# Nanobody substitutions at a helix and strand of a cupin protein

An isoleucine near the end of a helix forms the hydrophobic centre of this binding site, with a glycine-containing loop and a strand's phenylalanine nearby. The target is a cupin domain-containing protein from Stutzerimonas stutzeri, possibly one domain of it, and the binder is a 112-residue nanobody. All structures, and every gain, loss or lack of change described here, are computational estimates rather than measurements.

Target sequence: CPMSILVENGHGENSDEIVKEIIGMGLFPHECCENEIPLGVCIYNADLHFFVISGELEIEADGFPISAHSGAYVHISAGTAHQLIPYENARIYVGGYTKHKAASMSAYVSDA

Starting nanobody: EVQLVESGGGLVQAGGSLRLSCVASGIDLDSDYIAWYRQPPGNERDWVATIFDEYLVYADSVKGRFTVSRDNAKNTLYLQMNSLEPEDTATYYCWDHDYDIWGQGTLVTVSS

Numbering runs sequentially along each chain, not by an antibody scheme. The isoleucine is target I23, which the starting nanobody meets with Y33 in CDR1 and T50, F52, Y55 and V57 in CDR2. CDR3 reaches target G26, F28 and K99.

All substitutions are in the nanobody. Each trial is compared with the reference, the best design so far, which is initially the starting sequence.

## Trial 1: F52→W + V57→D

With F52→W + V57→D, computed binding goes down sharply. In the reference, F52 rests against target I23, F28 and P29, and V57 against target K20 and I23. The variant cannot be placed reliably, so its contacts are unknown. Tryptophan may crowd the patch, while aspartate may bring charge too near the isoleucine.

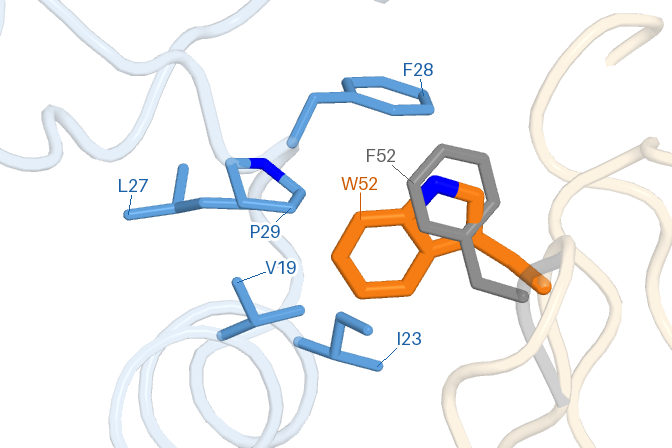
F52→W overlaid on the reference pose near target I23, F28 and P29, with the old side chain gray, the new one orange and target residues blue. Throughout, dashed lines are the polar contacts of just the one model drawn; a bond that most other predictions lack is treated as absent in the text.

## Trial 2: Y55→L + V57→D

Y55→L + V57→D gives a much poorer predicted binder. Y55 lies along the helix over target V19, K20 and I23 and hydrogen-bonds to target D16, a bond that leucine's side chain cannot make. Aspartate could in principle pair with K20, but it also removes valine's nonpolar surface. No dependable pose emerges.

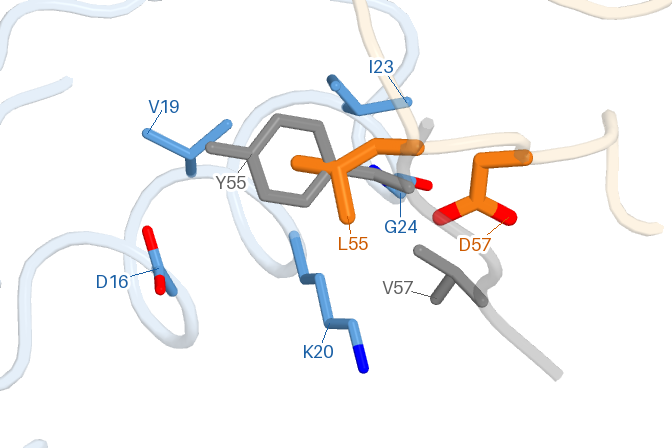
Y55→L + V57→D beside target D16, V19, K20 and I23.

## Trial 3: V57→E + H97→Y

The predicted effect of V57→E + H97→Y is strongly negative. H97, in CDR3, hydrogen-bonds to the backbone of target G26 and leans on target F28. Tyrosine stays aromatic but moves the polar group farther out, plausibly past that bond, while glutamate puts another acid beside target I23. The variant's placement is uncertain.

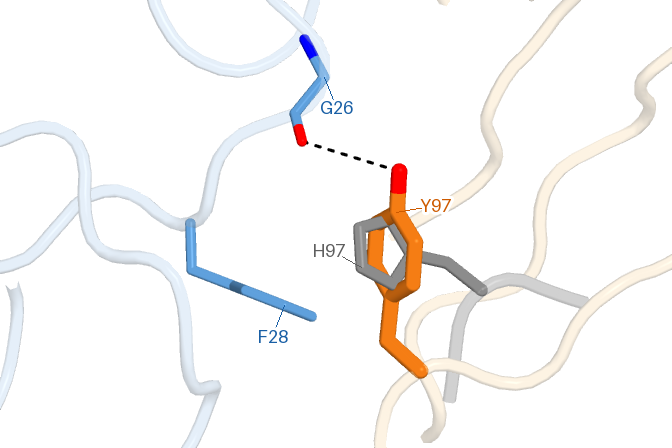
H97→Y beside target G26 and F28.

## Trial 4: Y33→W + Y55→F

Y33→W + Y55→F is far inferior by the score. Y33 covers target I23, G26 and F28 and hydrogen-bonds to the backbone of the first two. The wider tryptophan may fit poorly there, and phenylalanine at 55 lacks a hydroxyl for target D16. Without a trustworthy pose, neither explanation can be checked.

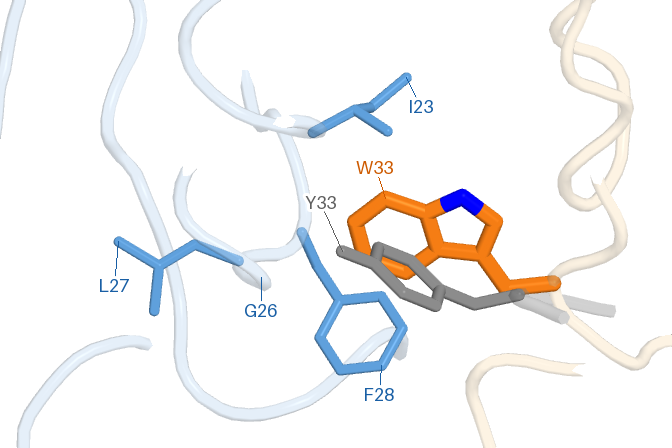
Y33→W near target I23, G26, L27 and F28.

## Trial 5: F52→R + Y55→H

Computed binding falls steeply with F52→R + Y55→H, and the complex becomes uncertain. Arginine brings a charge to the nonpolar surface of target I23, F28 and P29. Histidine can hydrogen-bond but is shorter than tyrosine, and may be unable to cover the helix while reaching target D16.

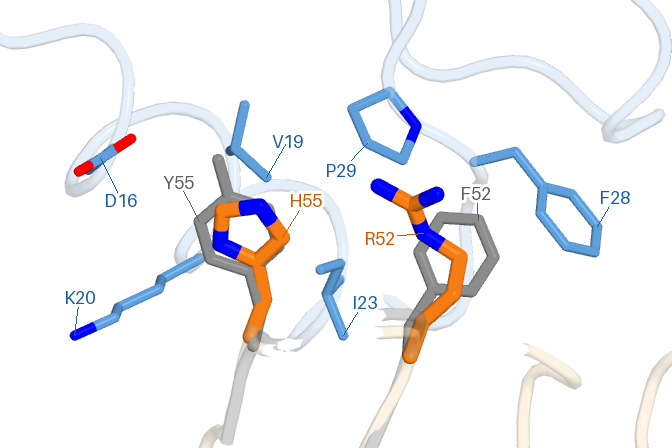
F52→R + Y55→H overlaid on the reference pose near target D16, I23, F28 and P29.

## Trial 6: Y33→R + D98→N

The Y33→R + D98→N variant is a far poorer predicted binder. D98, in CDR3, forms a salt bridge with target K99 that neutral asparagine cannot retain. Arginine at 33 replaces a ring suited to target I23 and F28 with a flexible cation. Either could matter, and no reliable arrangement is found.

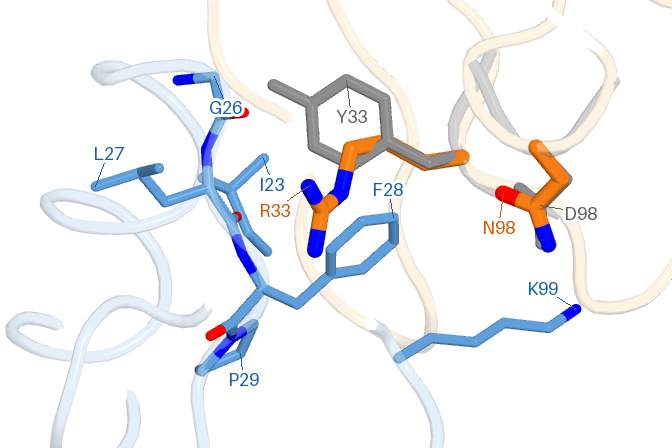
Y33→R + D98→N overlaid on the reference pose near target I23, G26, F28 and K99.

## Trial 7: Y33→V + V57→L

For Y33→V + V57→L, the predicted effect is large and negative. Both new side chains are hydrophobic, yet the binding mode is unresolved, suggesting that shape matters too. Valine is probably too short to span target I23 and F28, and leucine may sit differently against the helix.

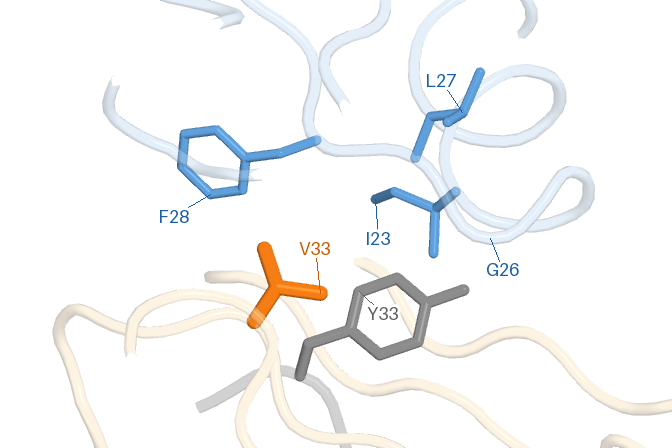
Y33→V near target I23, G26, L27 and F28.

## Trial 8: F52→M + V57→E

F52→M + V57→E ranks as markedly inferior by the score, with no credible pose. Methionine stays nonpolar but gives up the flat ring against target F28 and P29. An acid at 57 again accompanies a large loss despite nearby target K20, although it is never tested alone.

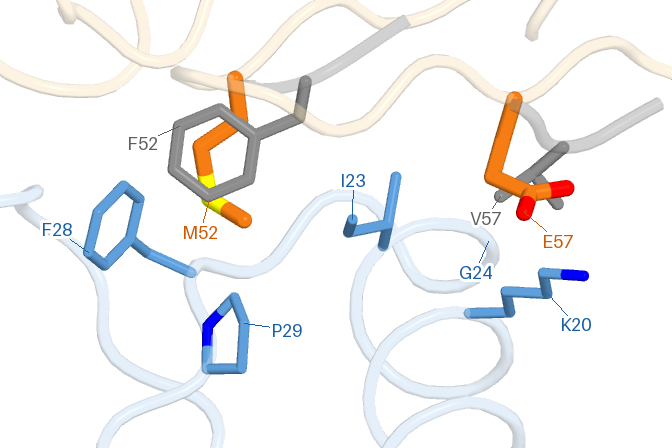
F52→M + V57→E near target K20, I23, F28 and P29.

## Trial 9: D30→I + D100→N

Computed binding goes down with D30→I + D100→N. Neither D30 in CDR1 nor D100 in CDR3 touches the target consistently, and the variant's position is uncertain, so contacts do not explain the loss. An indirect effect on loop shape or charge is possible.

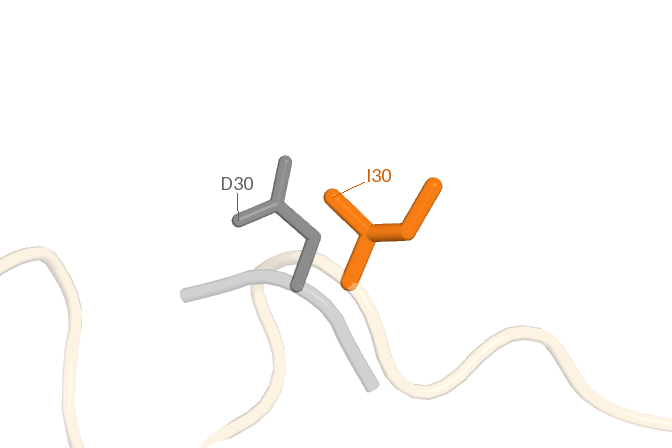
D30→I, with no target residue close enough to be drawn.

## Trial 10: Y33→F + L56→Y

Y33→F + L56→Y yields a poorer predicted binder. Phenylalanine keeps the ring at 33 but lacks the hydroxyl available to the target backbone. L56 only grazes target K20, and a larger residue there might disturb CDR2. The pose is unreliable, and the loss cannot be assigned to either substitution.

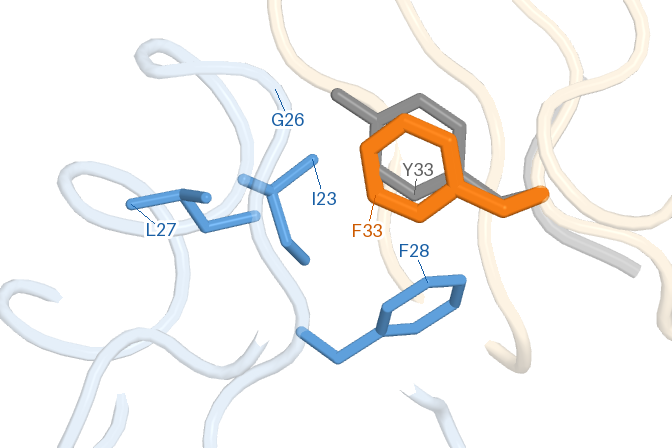
Y33→F near target I23, G26, L27 and F28.

## Trial 11: Y55→L + H97→Y

The predicted effect of Y55→L + H97→Y is heavily negative. The pair alters the hydrogen-bonding side chains facing target D16 and G26, and the nanobody has no well-defined placement. Both substitutions also appear in earlier losses, though always with a partner.

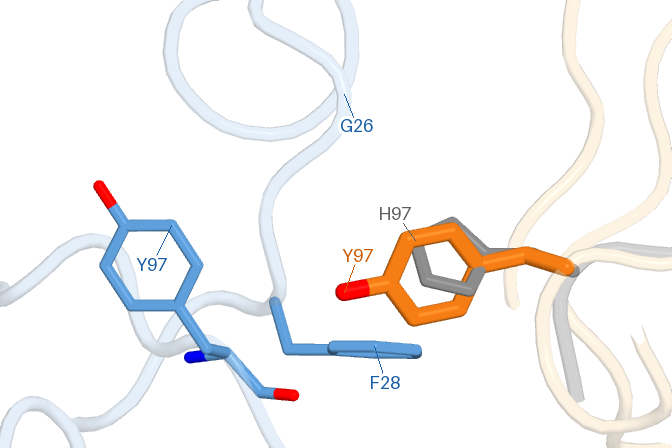
H97→Y overlaid on the reference pose near the target's G26, F28 and Y97.

## Trial 12: T50→Y + H97→W

T50→Y + H97→W is inferior by the score. The small T50 sits against target I23, where neighbouring binder rings may leave little room for tyrosine. Tryptophan likewise adds bulk beside target G26 and F28. Crowding is plausible, but the model is too uncertain to show it.

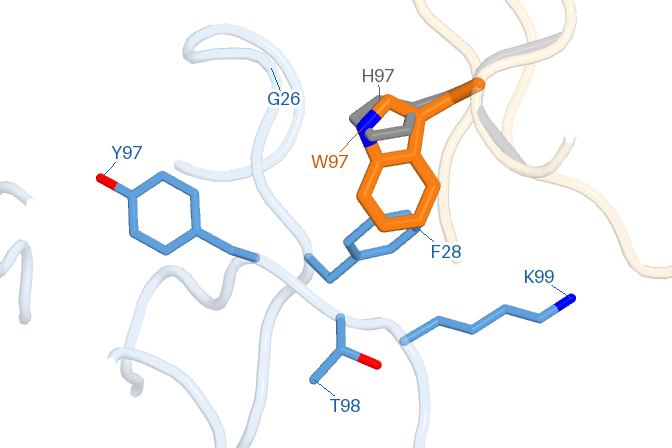
H97→W overlaid on the reference pose near the target's G26, F28, Y97 and K99.

## Trial 13: Y33→F + F52→G

With Y33→F + F52→G, the nanobody is a poorer predicted binder and lacks a dependable pose. Glycine removes the whole side chain that covers target I23, F28 and P29, and may loosen CDR2. That is a plausible cause, but it is not separated from the change at 33.

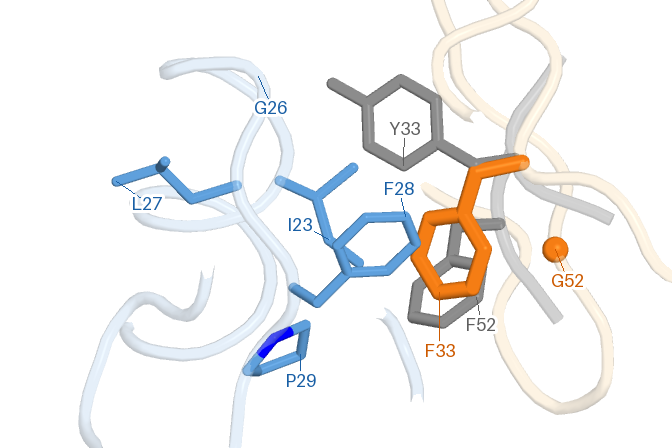
Y33→F + F52→G near target I23, G26, F28 and P29.

## Trial 14: Y33→W + V57→Y

Y33→W + V57→Y sends computed binding down substantially. Both substitutions enlarge side chains that already touch target I23. Although no reliable structure is obtained, the result suggests that extra aromatic bulk around this residue is hard to accommodate.

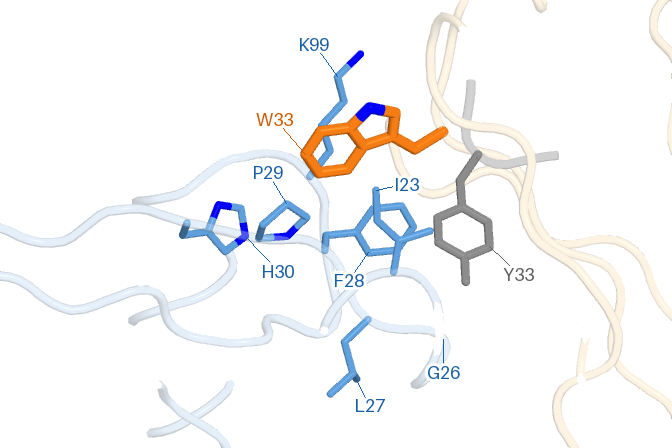
Y33→W near target I23, G26, F28 and K99.

## Trial 15: Y55→V + H97→W

By the score, Y55→V + H97→W is greatly inferior. Valine can neither reach target D16 nor match tyrosine's coverage of the helix, and tryptophan may misplace its hydrogen-bond donor relative to target G26. The new contacts cannot be determined.

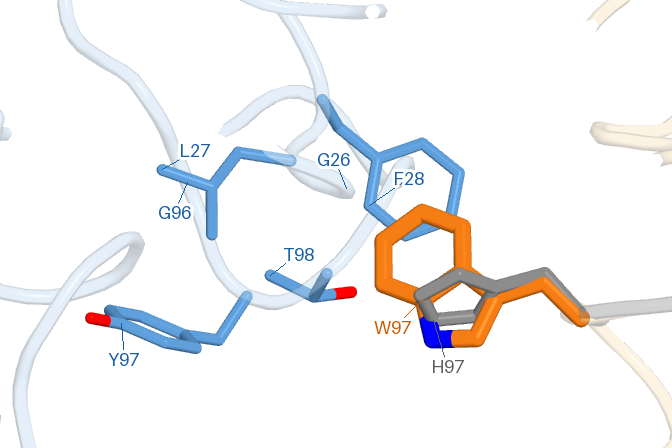
H97→W overlaid on the reference pose near target G26, L27, F28 and G96.

## Trial 16: Y33→F + H97→K

With Y33→F + H97→K, computed binding goes up sharply, and the variant becomes the reference. F33 loses tyrosine's backbone hydrogen bonds but keeps its packing against target I23, G26 and F28, and adds L27. K97 retains the hydrogen bond to the target G26 backbone and lies against G26, L27 and F28. Elsewhere, the backbone of binder S31 gains a hydrogen bond to target K99, which binder F52 now also touches.

Lysine's slender chain probably follows the loop while delivering its amine to a backbone carbonyl. Y33→F accompanies losses in trials 10 and 13, so its value may depend on its partner, and neither substitution can be credited alone.

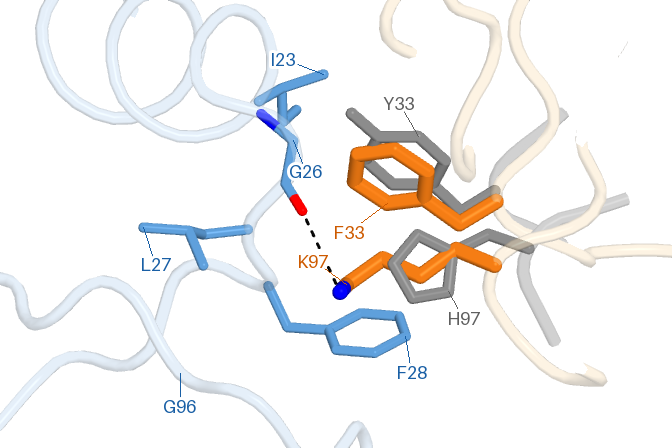
Y33→F + H97→K beside target I23, G26, L27 and F28.

## Trial 17: D32→H + I34→L

D32→H + I34→L is superior by the score and is carried forward with F33 and K97. D32 forms a salt bridge with target K99 in the starting design but only brushes it in the current reference, as does H32, so there is little to lose. Neither residue at 34 makes a steady target contact. Contacts leave the gain unexplained, though a subtle adjustment of CDR1 is possible.

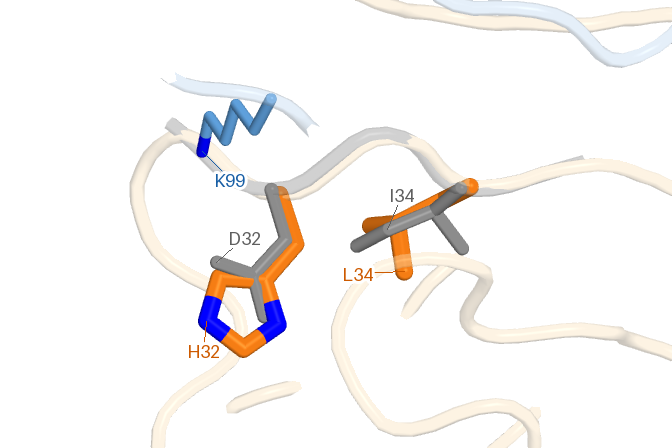
D32→H + I34→L, with target K99 shown.

## Trial 18: S31→Q + K97→M

The predicted effect of S31→Q + K97→M is strongly negative, and the reference stands. Methionine resembles lysine's nonpolar stem but has no amine to bond with the target G26 backbone. S31 binds target K99 through its backbone, which glutamine could also do unless the loop shifts. The missing amine is therefore the likelier cause, though the pair is not separated and its pose is uncertain.

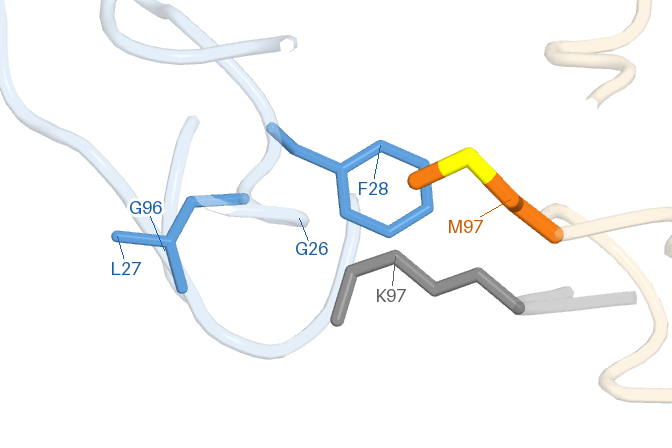
K97→M near target G26, L27, F28 and G96.

## The final design

The best design is that of trial 17, carrying D32→H + Y33→F + I34→L + H97→K. It is a much better predicted binder than the start, with an interface modelled at moderate confidence.

Final nanobody: EVQLVESGGGLVQAGGSLRLSCVASGIDLDSHFLAWYRQPPGNERDWVATIFDEYLVYADSVKGRFTVSRDNAKNTLYLQMNSLEPEDTATYYCWDKDYDIWGQGTLVTVSS

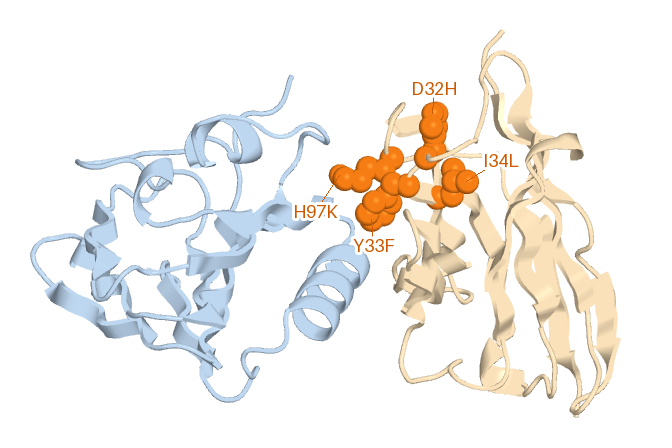
The final complex, with the target pale blue, the binder pale orange and side chains that differ from the start as orange spheres.

## What the target wants from a binder

The predictions favor a closely fitted, largely nonpolar surface around target I23, F28 and P29. The binder supplies phenylalanines at 33 and 52 and the compact T50 and V57, while framework W47 covers target G24. Along the helix they favor Y55, which combines a broad ring with a hydroxyl for target D16.

At binder position 97, the preferred side chain is slender and can donate a hydrogen bond to the target G26 backbone: lysine, in company with F33. Target K99 is met by the binder's acidic D98 and the backbone of S31. H32 and L34 help as a pair without a clear contact role.

The predictions disfavor variants with extra bulk at binder positions 33, 50, 52 or 57, acids at 57, arginine at 33 or 52, or no ring at those two positions. The same holds for replacing Y55, neutralizing D98, or placing tyrosine, tryptophan or methionine at 97. Because every trial pairs two substitutions, these preferences are inferences from combinations.